A binder for the C1q-related factor-like protein of the clam Ruditapes philippinarum faced a mixed surface of strands and loops. Nonpolar side chains lay beside serines, threonines and exposed backbone groups, so covering the site meant burying hydrophobic surface while replacing the hydrogen bonds that polar atoms had made with water.

Target sequence: MDAHLEHAGIHQTVVFDVVVTNLGNGYNKHFGVFVAPVTGTYVFSTTLVSYNFASTHAQFLVNGTAISNMYVSSGNSGTGDDTTSQTIVLQLQQGDDVAIQNLDSDKGFLGASYSTFSGFLLYGGVSTSAIIGK

Starting binder: SELDEEFQQEIDAVKELVEEQLEELRRKARRKDGGEKGKEEKEKLEQQIAQSLQTMEVLDAMEAAHRALEAQ

Modelled complex:
């Protein structure tokens, strides 16, 4: 994420516009959405850094539905921002989307590559029949 | 097999990452804060710790399911 996200609205998508790795071309940097290219189990990790010393909340969304909340704490001293990281594991079907949204009014996240988002396929692809057979 | 070792290595790497995240969250939750603001901060961090523990449970379940399939 290159530019700081400033004055984010409630439910504003956090866009990670500097793509380092995009195997399978799942992440769309223009909309800030990962679309699962195949059915399987995915791992998503995010690191969010507070902006302007203000704590906020973010959410992981699957198909627009919040599935996990993330509290992004600021520093206690009022002299710095703080880093918060979270990892989730999701079973997705092909075409499901995943995004990070800001939850609190008028908040932000530190850019300049301090806030990051990554995701990868851990297990699956076309193996849904093998999983069902158990 | 080589695929089983690769899957196990990936699972172990993700577990280690989640463990590091849990330790950081626990450290933050143990910081001394006074008043209602500090209590609210701790409750929010404990909810996030619970989510990370759930992630670990999912990883453990996936590991167990994978081993059961390989044993057939």
């Amino acid at each position: 994420m290159d530019a700081h996200l400033e004055h984010a609205g409630i439910h504003q998508t956090v866009v990670f516009d500097v793509v380092v790795t995009n195997l399978g071309n799942g992440y769309n940097k223009h909309f800030g959405v990962f679309v699962a290219p195949v059915t399987g189990t995915y791992v998503f990790s995010t690191t969010l850094v507070s902006y302007n010393f203000a704590s906020t909340h973010a959410q992981f969304l699957v198909n627009g539905t919040a599935i996990s909340n993330m509290y992004v704490s600021s520093g206690n001293s009022g002299t710095g921002d703080d880093t918060t990281s979270q990892t989730i594991v999701l079973q997705l079907q092909q075409g499901d989307d995943v995004a990070i949204q800001n939850l609190d009014s008028d908040k932000g996240f530190l850019g300049a590559s301090y806030s990051t988002f990554s995701g990868f396929l851990l297990y699956g692809g076309v193996s849904t029949s093998a999983i069902i057979g158990k | 097999s080589e695929l089983d070792e690769e899957f196990q290595q990936e699972i172990d790497a993700v577990k280690e990452l989640v463990e590091e995240q849990l330790e950081e969250l626990r450290r933050k939750a143990r910081r001394k804060d006074g008043g209602e603001k500090g209590k609210e901060e701790k409750e929010k961090l404990e909810q996030q710790i619970a989510q990370s523990l759930q992630t670990m449970e999912v990883l453990d379940a996936m590991e167990a399911a994978h081993r059961a399939l390989e044993a057939q």

The starting design laid two helices across this surface, and each round tested edits to the best design so far, called the baseline. All structures and binding outcomes were computed, and none was measured.

## Round 1: Q51T

With Q51T, engagement of the target was predicted to be preserved. On helix 2, glutamine had only grazed target S68 and Q86, whereas threonine packed against Q86. Binder E41 meanwhile lost its hydrogen bond to target S73. The exchange offered no clear advantage, and the baseline stood.

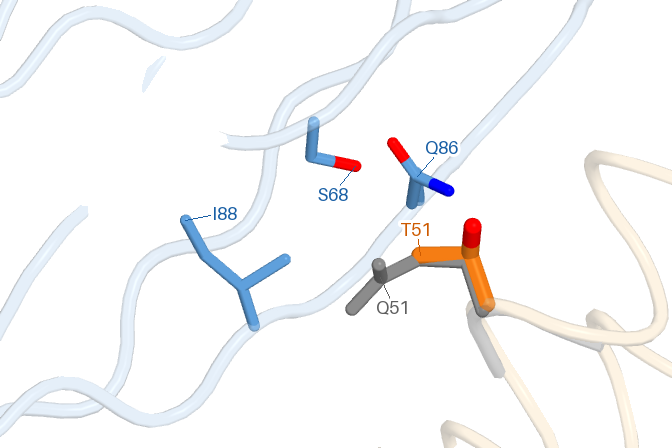
Q51T is shown near target S68, Q86 and I88, with the old side chain gray, the new one orange and target residues blue. Throughout, dashed lines are the polar contacts of just the one model drawn; the discussion ignores those that don't recur across predictions.

## Round 2: Q21L + Q48P

Predicted binding strength for Q21L + Q48P was far below the baseline, and the pair was discarded. No reliable pose emerged. Binder Q21 had hydrogen-bonded to the side chain and backbone of target T87, and Q48 to the backbone of target Y71. Leucine lacks a polar side chain, and proline tends to break helices, so either could have been responsible.

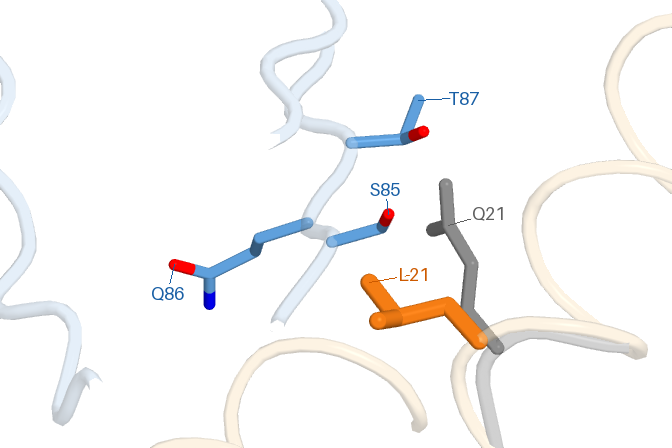
Q21L is overlaid on the earlier pose beside target S85, Q86 and T87.

## Round 3: E6L + F7Y

Under E6L + F7Y, the modelled interaction was favoured, and this design became the baseline. Binder position 6 made no lasting contact before or after. Nearby on helix 1, F7 had packed against target Y123, while Y7 reached L122 as well. Broader coverage of this loop may have helped, although the edits were not separated.

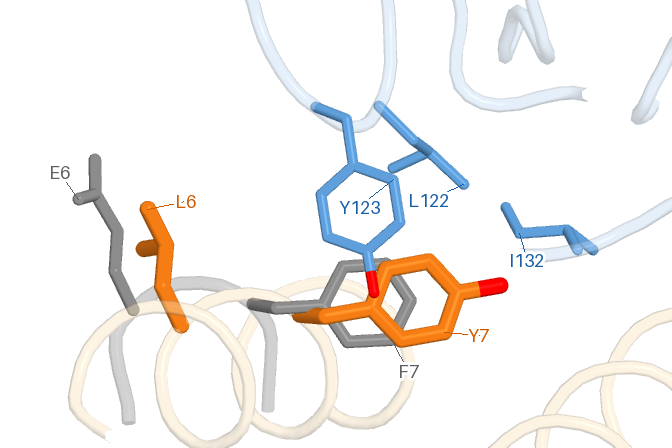
F7Y and E6L are shown with target L122, Y123 and I132.

## Round 4: E10Q + K44E + V58Q

Computed engagement by E10Q + K44E + V58Q intensified, and all three edits were carried forward. Binder Q10 kept its packing on target L122, added packing on Y123 and hydrogen-bonded to the Y123 backbone. Binder E44 lay against target H57 and Y71 as lysine had, but also hydrogen-bonded to H57. Binder Q58 traded valine's packing on target V89 for a backbone hydrogen bond. Each edit thus satisfied a polar group, a plausible shared explanation.

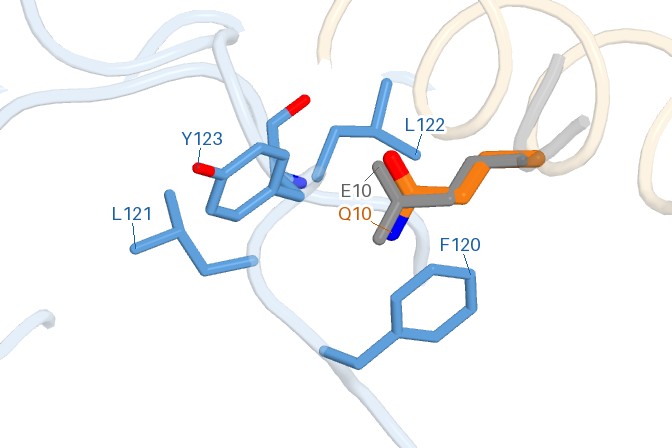
E10Q is shown beside target F120, L121, L122 and Y123.

## Round 5: V14M + R31Y + Q58Y

With V14M + R31Y + Q58Y, engagement was predicted to be severely impaired, so the baseline stood. Binder M14 extended valine's packing from target V43 to F120, and the backbone of binder Y31 bonded to target N76, which arginine had barely reached. Binder Y58 packed on target V89 but lost the backbone hydrogen bond. That loss may have mattered, though the contacts hardly explained so large a fall.

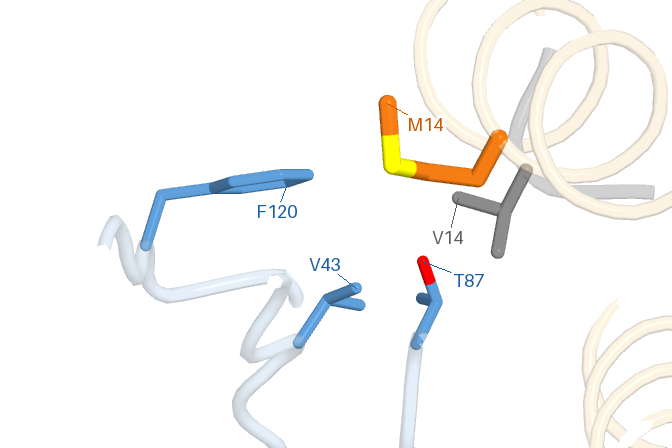
V14M is shown with target V43, T87 and F120.

## Round 6: Q21S + K32S + E44Y

Modelled binding for Q21S + K32S + E44Y was much weaker than the baseline, and the set was dropped. Binder S21 bonded to the target S85 backbone but gave up glutamine's packing and bonds to T87, presumably through shorter reach. Binder Y44 kept its packing without the bond to target H57. In the binder's loop, S32 lost lysine's marginal contacts.

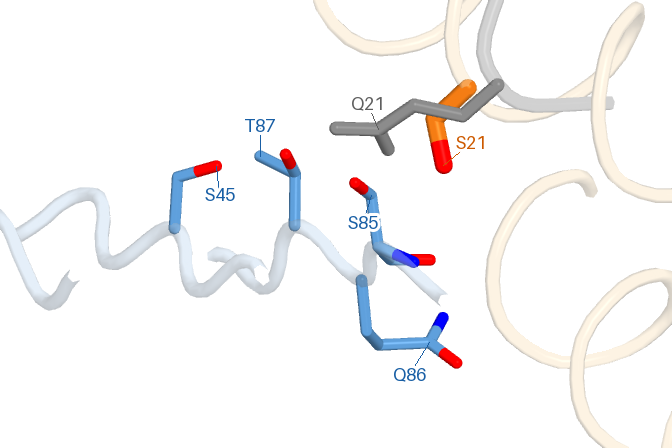
Q21S is shown with target S45, S85, Q86 and T87.

## Round 7: K28L + E44D

Under K28L + E44D, the predicted interaction was strongly disfavoured, with no dependable pose, and neither edit was kept. Binder K28 had formed a salt bridge with target D82 and a hydrogen bond to the T83 backbone, neither available to a leucine side chain. Aspartate at binder position 44 kept the charge but may have fallen short of target H57.

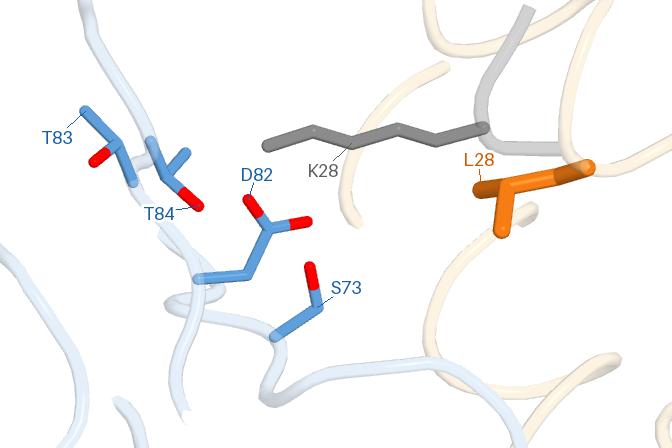
K28L is overlaid on the earlier pose near target S73, D82, T83 and T84.

## Round 8: Q51M

Computed engagement by Q51M persisted essentially unchanged, as did the baseline. Binder Q51 had by now been hydrogen-bonding to target Q86 and the N69 backbone, and methionine instead packed on S68 and N69. Together with the threonine result, this suggested a tolerant position.

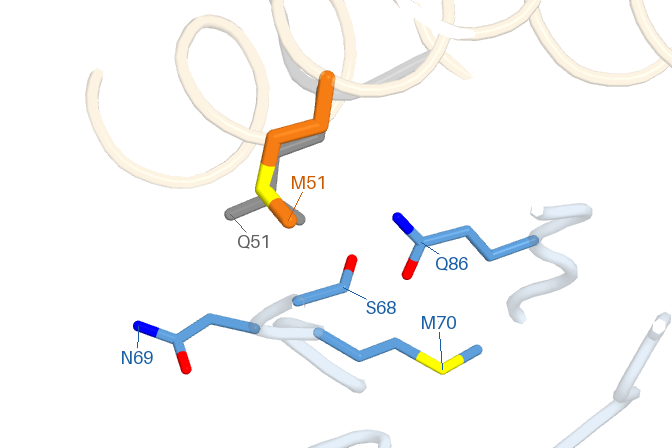
Q51M is shown with target S68, N69, M70 and Q86.

## Round 9: V14N + Q21R + L45I

With V14N + Q21R + L45I, predicted engagement was greatly impaired, and the set was discarded. No trustworthy pose was found. Asparagine put a polar group where binder V14 had met target V43, arginine replaced the amide bonded to target T87, and isoleucine altered the shape facing target Y71. Their separate costs remained unknown.

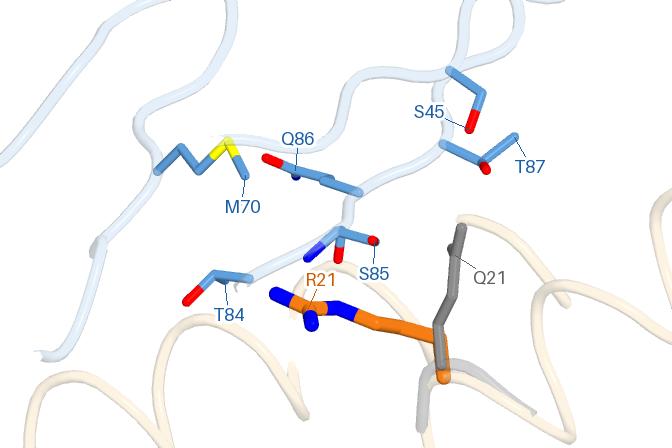
Q21R is overlaid on the earlier pose among target S45, M70, T84, S85, Q86 and T87.

## Round 10: Q10L + R31A + Q58L

Predicted binding strength for Q10L + R31A + Q58L was lower than for the baseline, which was retained. The leucines packed on target L122 and V89 but gave up the backbone hydrogen bonds to Y123 and V89. Binder L3 and L6 also left target Y123, while A31 lost only a glancing contact. Nonpolar packing apparently could not replace the amides.

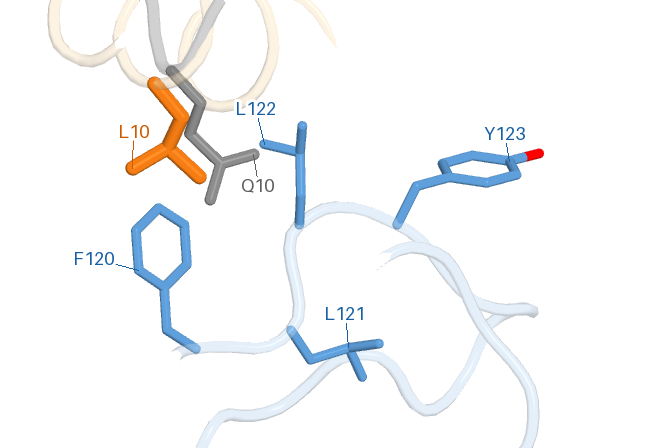
Q10L is shown beside target F120, L121, L122 and Y123.

## Round 11: Q58N + L59F

Under Q58N + L59F, the modelled interaction was heavily disfavoured, and the pair was dropped. Both binder positions had contacted target V89. Asparagine may have been too short to reach its backbone, or phenylalanine too bulky for leucine's place. With no credible pose, neither explanation could be checked.

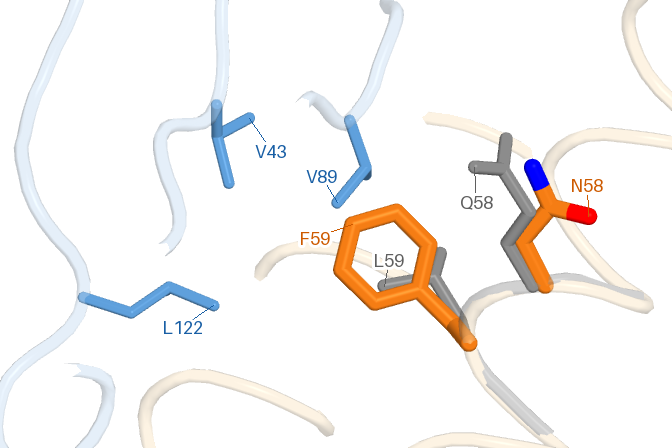
L59F and Q58N are overlaid on the earlier pose near target V43, V89 and L122.

## Round 12: L3Y + R31P + M62W

Computed engagement by L3Y + R31P + M62W waned sharply, leaving the baseline in place. Binder W62 packed on target T41 and Y123, whereas methionine had met V89. Binder Y3 lost leucine's contact with target Y123, and P31 made no stable contact. The whole pose shifted, perhaps to accommodate the indole ring or the proline.

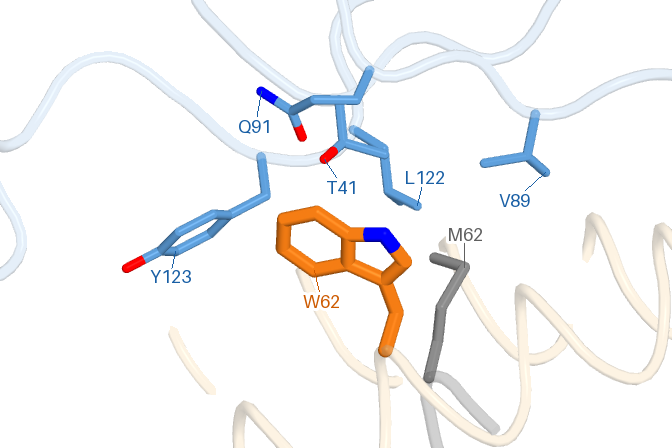
M62W is shown with target T41, V89, Q91, L122 and Y123.

## Round 13: L45G

With L45G, engagement was predicted to be impaired, and leucine was retained. Binder L45 had packed against target Y71, which glycine could not do. Binder E41 gained contacts with target Y71 and S73, apparently too little compensation. Glycine may also have loosened helix 2.

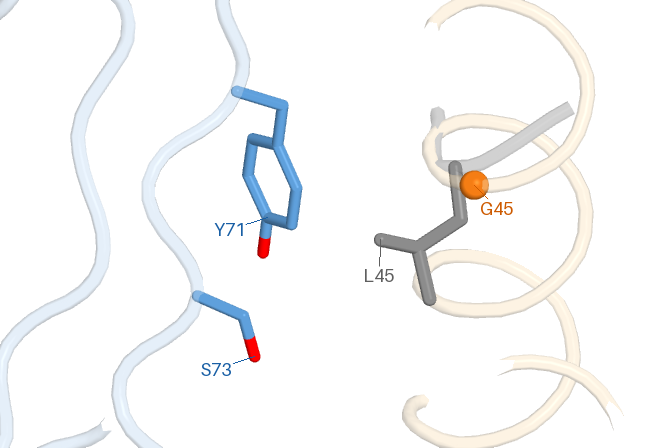
L45G is shown beside target Y71 and S73.

## Round 14: Y7F

Modelled binding for the reversion Y7F fell below the baseline, so tyrosine stayed. Binder Y7 had packed on target L122, G124 and G125, whereas phenylalanine met L122 and Y123. Binder L3 and L6 lost their packing on target Y123, and Q10 its backbone bond there. The hydroxyl seemed to help position this end of the helix, although no hydrogen bond of its own was evident.

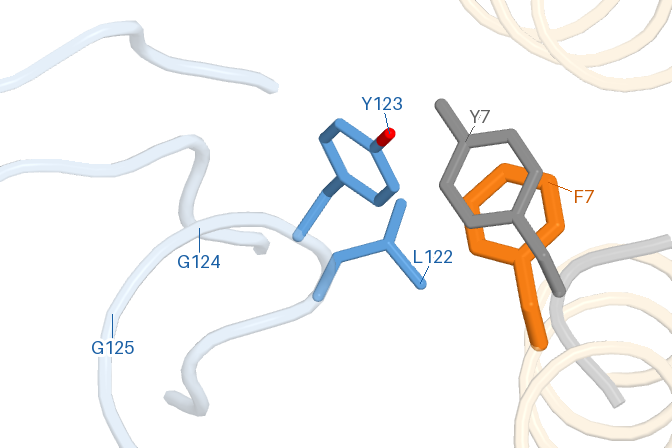
Y7F is shown with target L122, Y123, G124 and G125.

## Round 15: Q48N

Under Q48N, the predicted interaction was favoured, and the variant became the baseline. Binder Q48 had packed on target M70 and bonded to Q86 and the Y71 backbone. Asparagine kept the backbone bond and packed on Y71 itself, while binder S52 took over bonding to target Q86. The shorter amide probably fitted this spot more closely.

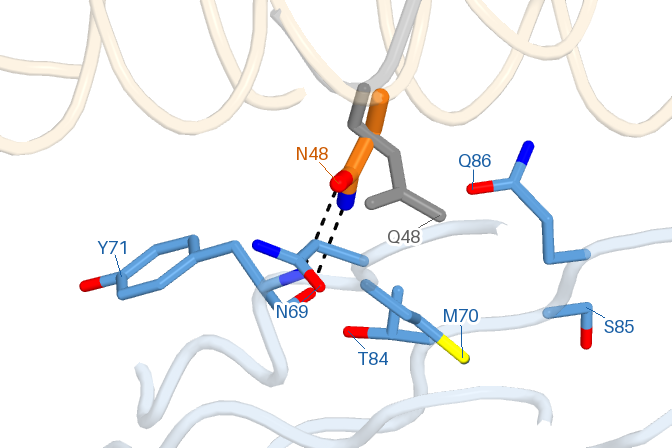
Q48N is shown among target N69, M70, Y71, T84, S85 and Q86.

## Round 16: L3E + M62L

Computed engagement by L3E + M62L remained about level, and neither edit was adopted. Binder E3 packed on target Y123, where leucine had no lasting contact in this baseline. Binder L62 only brushed target T41, V89 and L122, giving up methionine's packing on V89. Gains and losses may have cancelled.

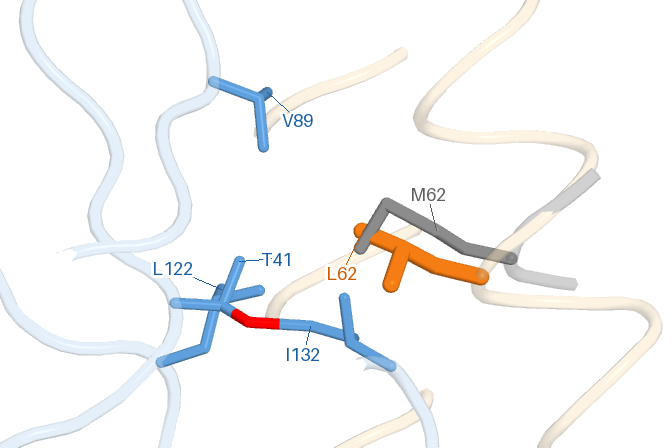
M62L is shown with target T41, V89, L122 and I132.

## What the predictions favoured

The best design came from round 15 and carried E6L + F7Y + E10Q + K44E + Q48N + V58Q. It was predicted to bind far better than the start, with a confidently modelled interface.

Final binder: SELDELYQQQIDAVKELVEEQLEELRRKARRKDGGEKGKEEKEELEQNIAQSLQTMEQLDAMEAAHRALEAQ

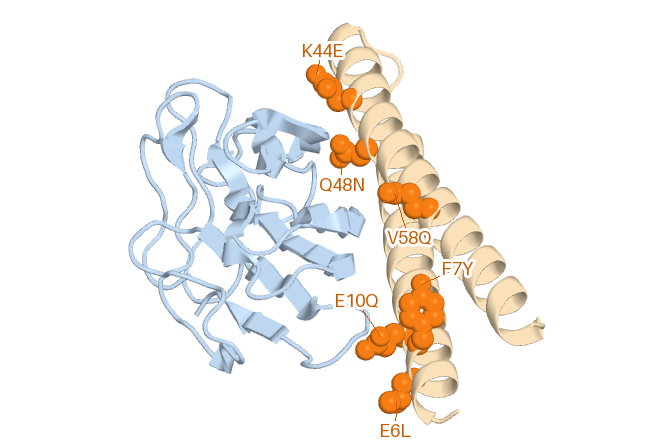
The final complex is shown with the target pale blue, the binder pale orange and side chains that differ from the start as orange spheres.

The predictions favoured polar side chains of suitable reach along the target's strands: binder Q21 at target T87, N48 at the Y71 backbone, Q58 at the V89 backbone and E44 at H57. Binder K28 complemented target D82, while Y7 and Q10 covered the loop at target L122. Nonpolar support came from binder V14 on target V43, V18 on T87, L45 on Y71, and L59 and M62 on V89. Single edits supported Y7, L45 and N48 and showed position 51 to be tolerant; the other preferences were inferred from combined edits or contacts alone.

The models argued against removing the side chain at binder position 45 or the hydroxyl at 7. Less directly, they discouraged replacing Q21 or K28, shortening E44 or Q58, exchanging the amides at 10 and 58 for nonpolar groups, and introducing prolines or bulky rings near the end of helix 2 or prolines within either helix.